# Designing a minibinder against an Apea-like HEPN domain-containing protein

The target was an Apea-like HEPN domain-containing protein from Alphaproteobacteria.

Target sequence: MRREGIDQDLRNLAFDFFYWFSRFEFALKEKRFLKSETTGARAEPNWDKFVKAHRAAYVVTPAGTALIAENPRRQIVGDPDHDFEDLPFSPNTADLDRVVAFAKTVRNNLFHGGKHGHDQWDDPDRMRRLLQLTITVLAELAALGDFGGDYDRYY

Starting binder sequence: QSDDFSFSEEFLFEFFLELAYMFFEEYAKKNGGPDPKNYDLTPELIEEMRDFFEDILYDWFGDDDGDGYFTEEEIEDIVDEVMDEFEERLRQ

Every structure and outcome here was computed, and none came from a binding measurement.

## The binder's N-terminus and acidic loop

We began with a mutant carrying D4T, F7Y and D64Q, and predicted binding was far weaker than for the starting design. The binder's F7 had nestled against target A14, L110, W121 and M127, while its D4 had hydrogen-bonded to target H82 and its D64 had only grazed target K35. An added hydroxyl may have suited the greasy surroundings of position 7 poorly, but the mutant could not be placed reliably, so the cause stayed open.

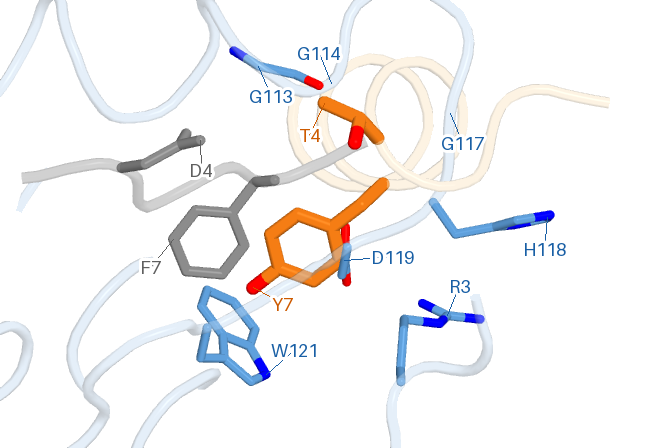
F7Y and D4T laid onto the starting pose near target R3, H118, D119 and W121, with old side chains gray, new ones orange and target residues blue. Only one of the repeated predictions is pictured each time, with dashes for its possible hydrogen bonds; the description keeps to bonds found in a majority of the models.

Next came F70I alone, which was predicted to destabilize the complex greatly. The binder's F70, in the acidic loop after helix 2, had rested against target K115, and with isoleucine no dependable binding arrangement emerged. That modest contact hardly explained so large a loss, so perhaps the ring also supported the loop's shape.

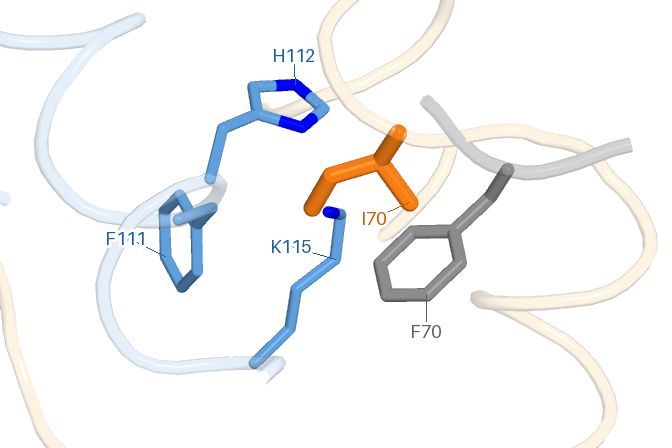
F70I beside target F111, H112 and K115.

In the same loop, G66A was predicted to stabilize the complex, and this mutant became the current lead. Glycine had made no lasting contact, and alanine merely brushed target N108. Why might a methyl group help? Alanine allows fewer backbone conformations than glycine, so it may have steadied the loop.

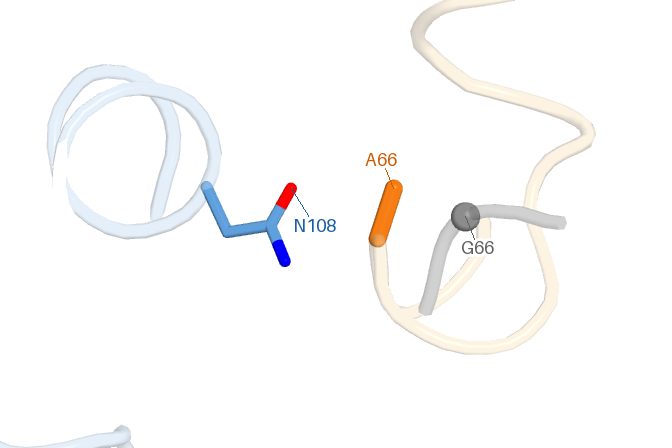
G66A next to target N108.

Adding L19R, D63F and F70I to that lead gave what was expected to be a much weaker binder. The binder's L19 had lain against target Y19 and Y155, and its D63 had formed salt bridges with target K104 and R107. The mutant thus put a charge at a hydrophobic contact and removed one from an ionic contact, and it found no convincing position on the target. Since F70I had been damaging alone, we could not tell what the other two added.

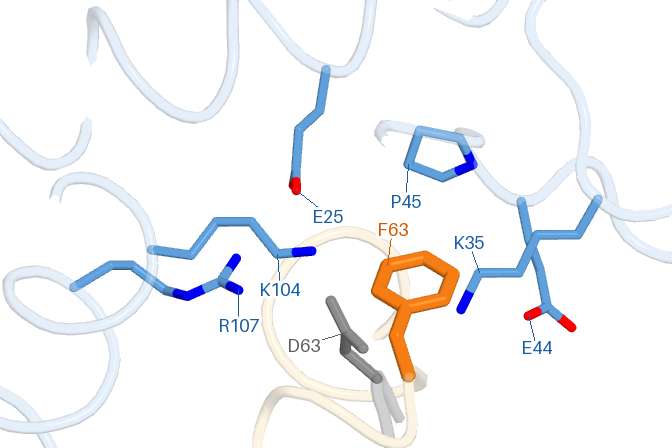
D63F among target E25, K35, K104 and R107.

## Helix 1 and its neighbors

With F15R, D65Y and F70Y together, predicted binding fell sharply. The binder's F15, on helix 1, had sat among the rings of target F15, F18 and Y19. Arginine still reached target F15 and F18, but brought its positive charge close to target R11. In the binder's loop, Y65 leaned on target K104 and N108, and Y70 hydrogen-bonded to the backbone of target F111. A repelled charge in an aromatic patch was a plausible cause, though it was not tested separately.

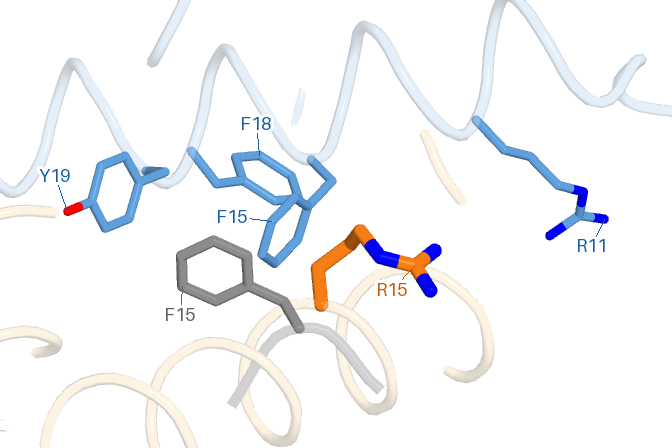
F15R facing target R11, F15, F18 and Y19.

The single mutation F7P was predicted to destabilize the complex. Phenylalanine, at the start of helix 1, had touched target A14, L110 and W121 and shared a backbone hydrogen bond with target L110. Proline, which is smaller and has no amide hydrogen, touched target L110 and F111 without that bond. The binder's N-terminus also lost contacts with target R73 and R126, and these losses together probably accounted for the decline.

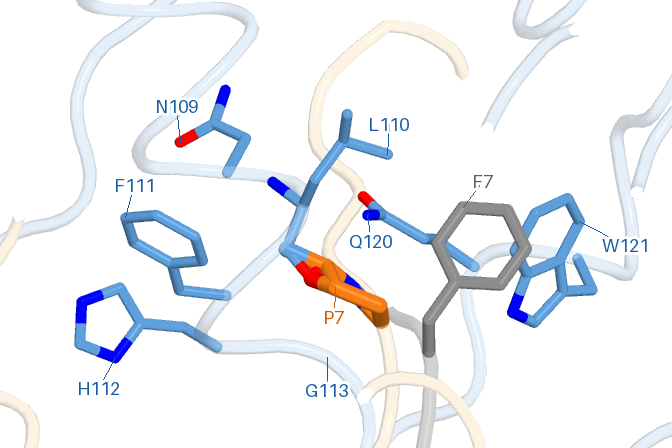
F7P near target L110, F111 and W121.

The pair D4E and E26S left predicted binding about the same, and neither was kept. The binder's E4 gave up aspartate's contact with target F84 but hydrogen-bonded to target H82, Q120 and the backbone of D122. At binder position 26, serine replaced a contact against target Y155 with a hydrogen bond to its backbone. Exposed hydrogen bonds compete with water, which may be why these bought so little.

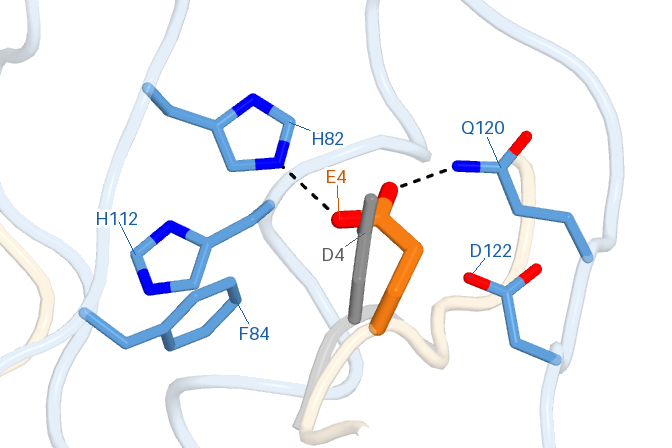
D4E with target H82, F84, Q120 and D122.

A mutant combining L19Q, E26P and I56K was expected to be a far weaker binder. In the current lead, L19 had met target Y19 and Y155, E26 had met target Y155, and I56 on helix 2 had met target S22. No trustworthy complex emerged for comparison. Making hydrophobic contacts polar could have done the harm, as could a proline inside helix 1.

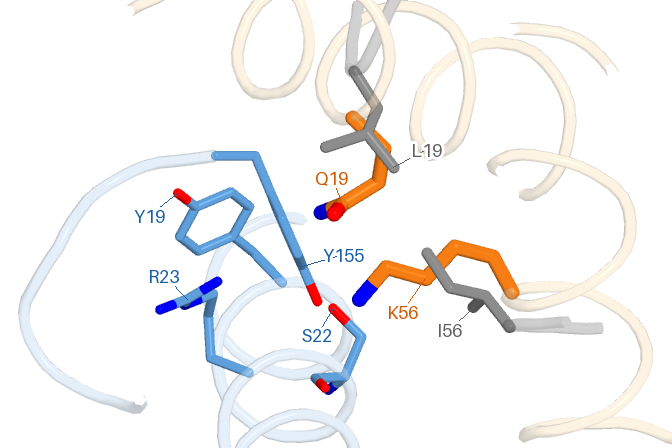
L19Q and I56K laid onto the earlier design's pose, near target Y19, S22, R23 and Y155.

Then came F11L with K30V, and predicted binding was stronger, making this mutant the current lead. The binder's F11 had contacted target R11, A14 and F18. Leucine exchanged target A14 for W121 as the binder shifted, staying hydrophobic with less bulk. The binder's K30 had been close to target R153, whereas valine made no persistent contact. A better fit, relief of charge repulsion or both could have been responsible.

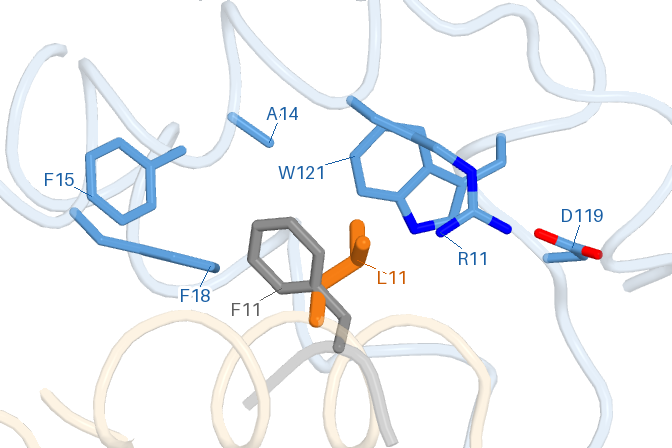
F11L among target R11, A14, F18 and W121.

## The two helices and the target's aromatic surface

E9L and F52Y together were predicted to stabilize the complex further, and both were carried forward. The binder's E9 had only skimmed target K115, while leucine settled against it, presumably along the lysine's hydrocarbon stem. On helix 2, the binder's Y52 kept the ring contact with target Y155 and added a hydrogen bond to target R23. The binder also moved again, restoring N-terminal contacts with target R73 and R126, so the gain could not be assigned to either mutation.

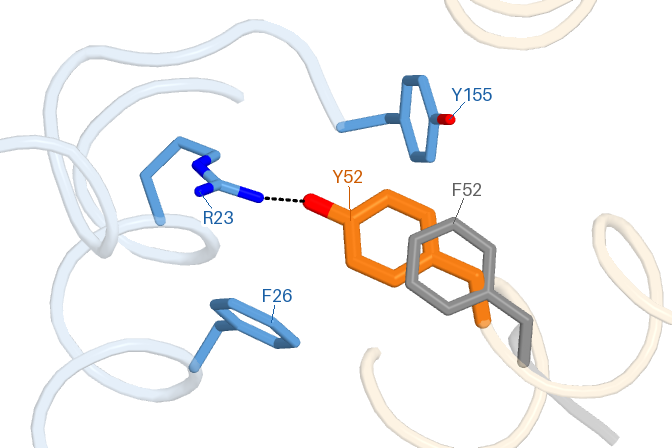
F52Y beside target R23, F26 and Y155.

For L12F with Y58L, predicted binding was much weaker. Binder position 12 still touched target F111, and position 58 still touched target R42, so the immediate partners explained little. The binder did shift, however, and its N-terminus lost interactions with target R73 and R126. The altered side-chain sizes may have changed how the helices sat.

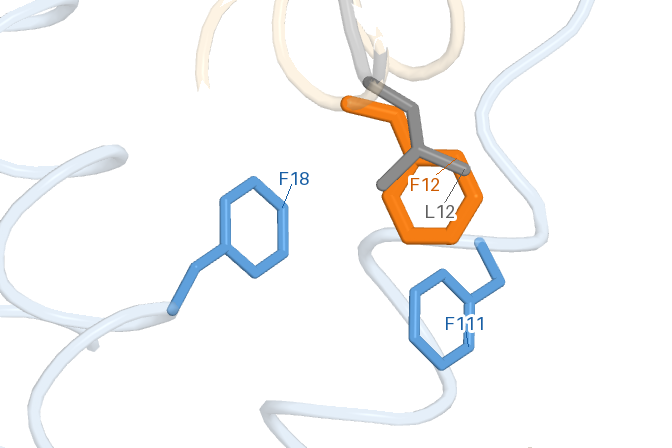
L12F near target F18 and F111.

The triple mutant F7P, W60F and G68V was expected to be a stronger binder, and it took over as the current lead. The binder's W60 had occupied a site lined by target F17, F18, F21, R107, L110 and F111, with a hydrogen bond to target S22. Phenylalanine lost that bond and the reach to target F17 and L110, but kept the other contacts and gained a backbone hydrogen bond to target R107. The binder's P7 now lay on target G113, and its V68 lightly touched target F111 and H112.

Recall that F7P alone had weakened predicted binding in an earlier lead. Here the binder repositioned, giving up N-terminal contacts while bringing its S8 and L11 onto target F111. Proline may have suited this new arrangement, or the other mutations may simply have outweighed its cost.

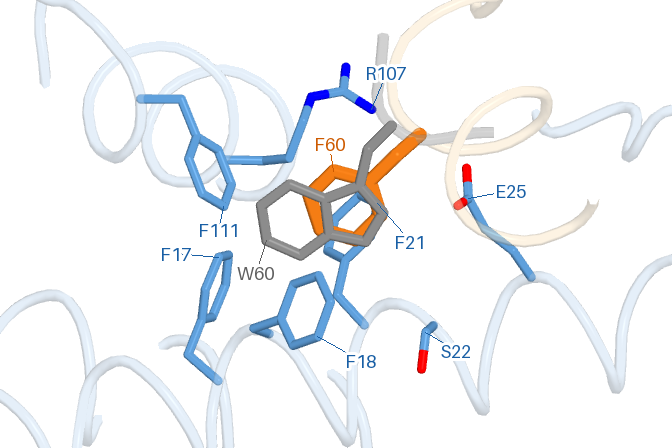
W60F surrounded by target F18, F21, S22, R107 and F111.

On this background, L12F and E26N were predicted to destabilize the complex. The binder's F12 reached target F18 as well as F111. Its N26 retained glutamate's contact with target Y154 and added a hydrogen bond to the backbone of target Y155. Yet the binder's F60 lost its bond to target R107, and its F61 came away from target F111. One reading was that the larger ring at position 12 crowded helix 2.

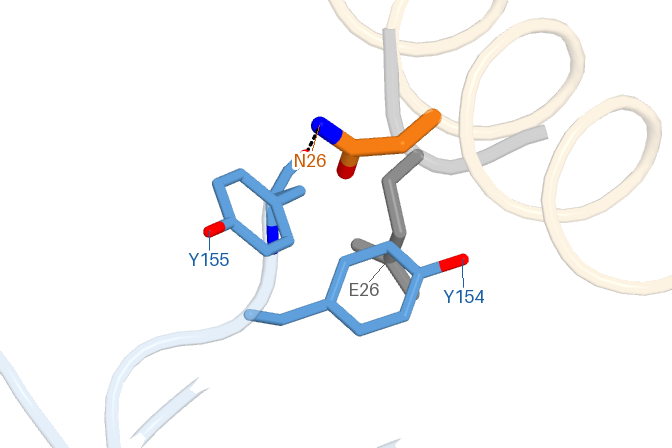
E26N next to target Y154 and Y155.

## The charged edges of the interface

E26M with D59T made predicted binding far weaker. The binder's D59, on helix 2, had formed a salt bridge with target K29 despite lying near target E25. Threonine offered that lysine only a neutral hydrogen bond, although the binder's D55 picked up a salt bridge to it. Methionine at position 26 kept the contact with target Y154 and added Y155. Losing the charge at position 59 was a reasonable suspect, but the pair did not isolate it.

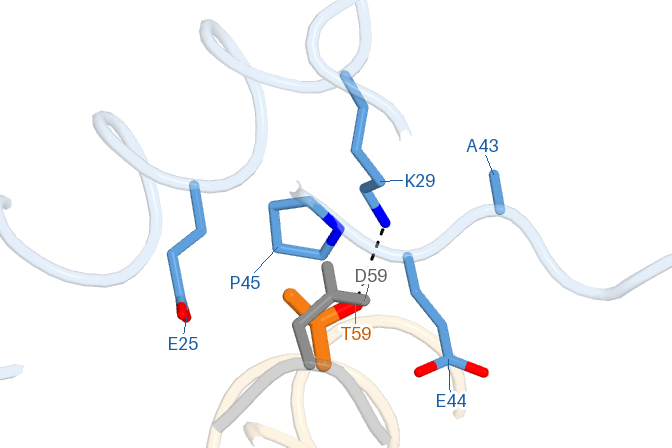
D59T near target E25, K29 and P45.

The mutant with L12F and D63S was expected to be a weaker binder. The binder's D63 had paired with both target K104 and R107, and uncharged serine held on to neither. Its F12 again reached target F18, while its L11 slipped off target L110 and F111. Either the missing salt bridges or the disturbed hydrophobic fit could have mattered.

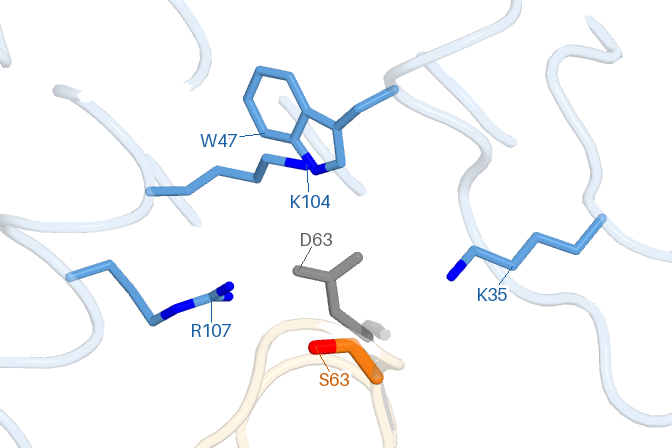
D63S with target K35, W47, K104 and R107.

D59E, on its own, was predicted to destabilize the complex. Glutamate preserved the salt bridge to target K29, remained near target E25 and gained a backbone hydrogen bond to target R107. Elsewhere, the binder's F60 lost its own bond to that arginine, its L11 and L19 lost hydrophobic contacts, and its D63 approached the like charge of target E25. Since the charge was unchanged, side-chain length appeared to matter here.

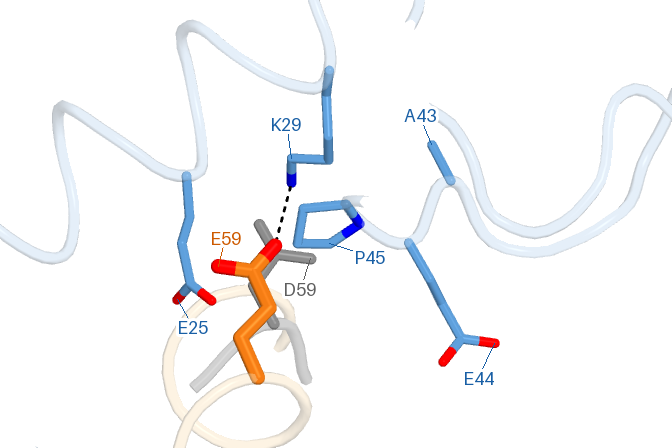
D59E beside target E25, K29 and P45.

The binder mutation K29R left predicted binding essentially unchanged and was not adopted. Neither lysine nor arginine at this helix 1 position engaged the target consistently, so exchanging one positive side chain for another presumably had little to act on.

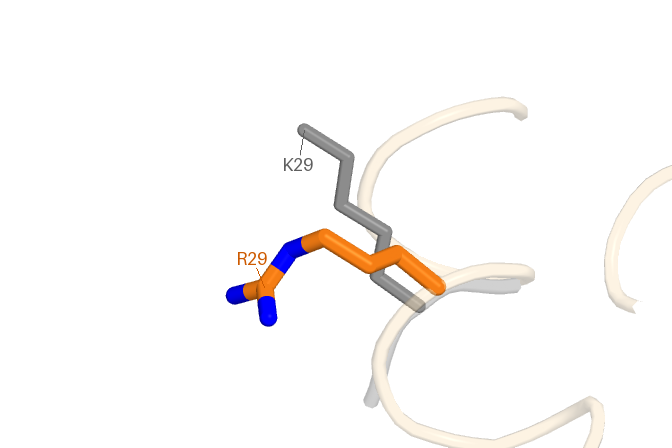
K29R on the binder, with no target residue close enough to be drawn.

When L12F, E26N and K29R were combined, predicted binding was weaker than for the current lead. The binder's R29 again made no lasting contact, and position 26 moved from target Y154 to Y155. Its F12 added target F18, while its L11 lost target L110. Every mutant containing L12F had fared worse, which suggested a size limit at that position, though the mutation was never tried alone.

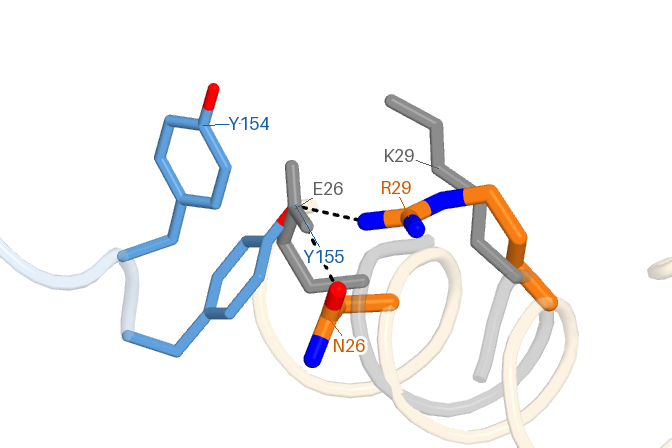
E26N and K29R with target Y154 and Y155.

## The interface as a whole

The best design overall was the lead established by F7P, W60F and G68V, which also carried G66A, F11L, K30V, E9L and F52Y. Its interface was modelled with confidence, and its predicted binding was far stronger than that of the starting design.

Final binder sequence: QSDDFSPSLELLFEFFLELAYMFFEEYAKVNGGPDPKNYDLTPELIEEMRDYFEDILYDFFGDDDADVYFTEEEIEDIVDEVMDEFEERLRQ

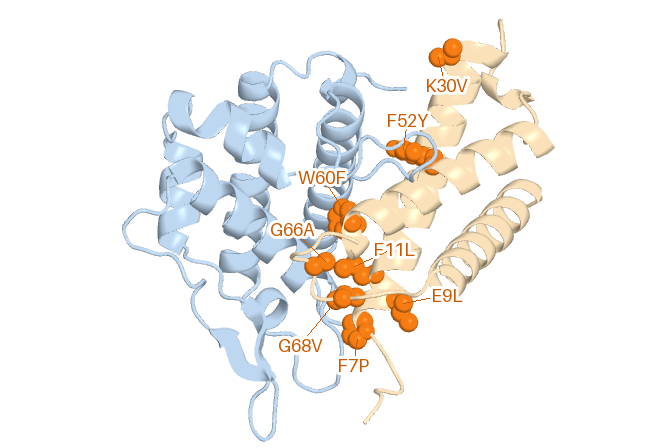
The final complex, with the target pale blue, the binder pale orange and side chains that differ from the start as orange spheres.

So what did this target want? The predictions favored a hydrophobic face spread across two helices. In the best design, binder L11, L12, F15, F16, L19 and M22 covered target F15, F18, Y19, L110 and F111. Binder I56, F60 and F61 completed that face, with F60 lodged among target F18, F21, R107 and F111. Moderate size seemed to suit it, with leucine at binder positions 11 and 12 and phenylalanine at 60, although each preference came from combined mutations.

Around that face, the predictions favored acidic side chains opposite the target's basic ones, notably a short aspartate at binder position 59 for target K29, and binder D63 for target K104 and R107. Binder D55, D64 and D65 added salt bridges to target R42, K35 and K104, respectively. Within the binder's loop, single mutations supported alanine over glycine at 66 and phenylalanine over isoleucine at 70.

The predictions disfavored mutants that put charged or polar residues at binder positions 15, 19 or 56, enlarged position 12, lengthened the acid at 59, or removed the charge at 59 or 63, though most of these changes came with others. Proline at 7 was favorable only as part of a combination. Above all, they favored preserving the fit of the whole face, since a new contact at one position often came with losses at its neighbors.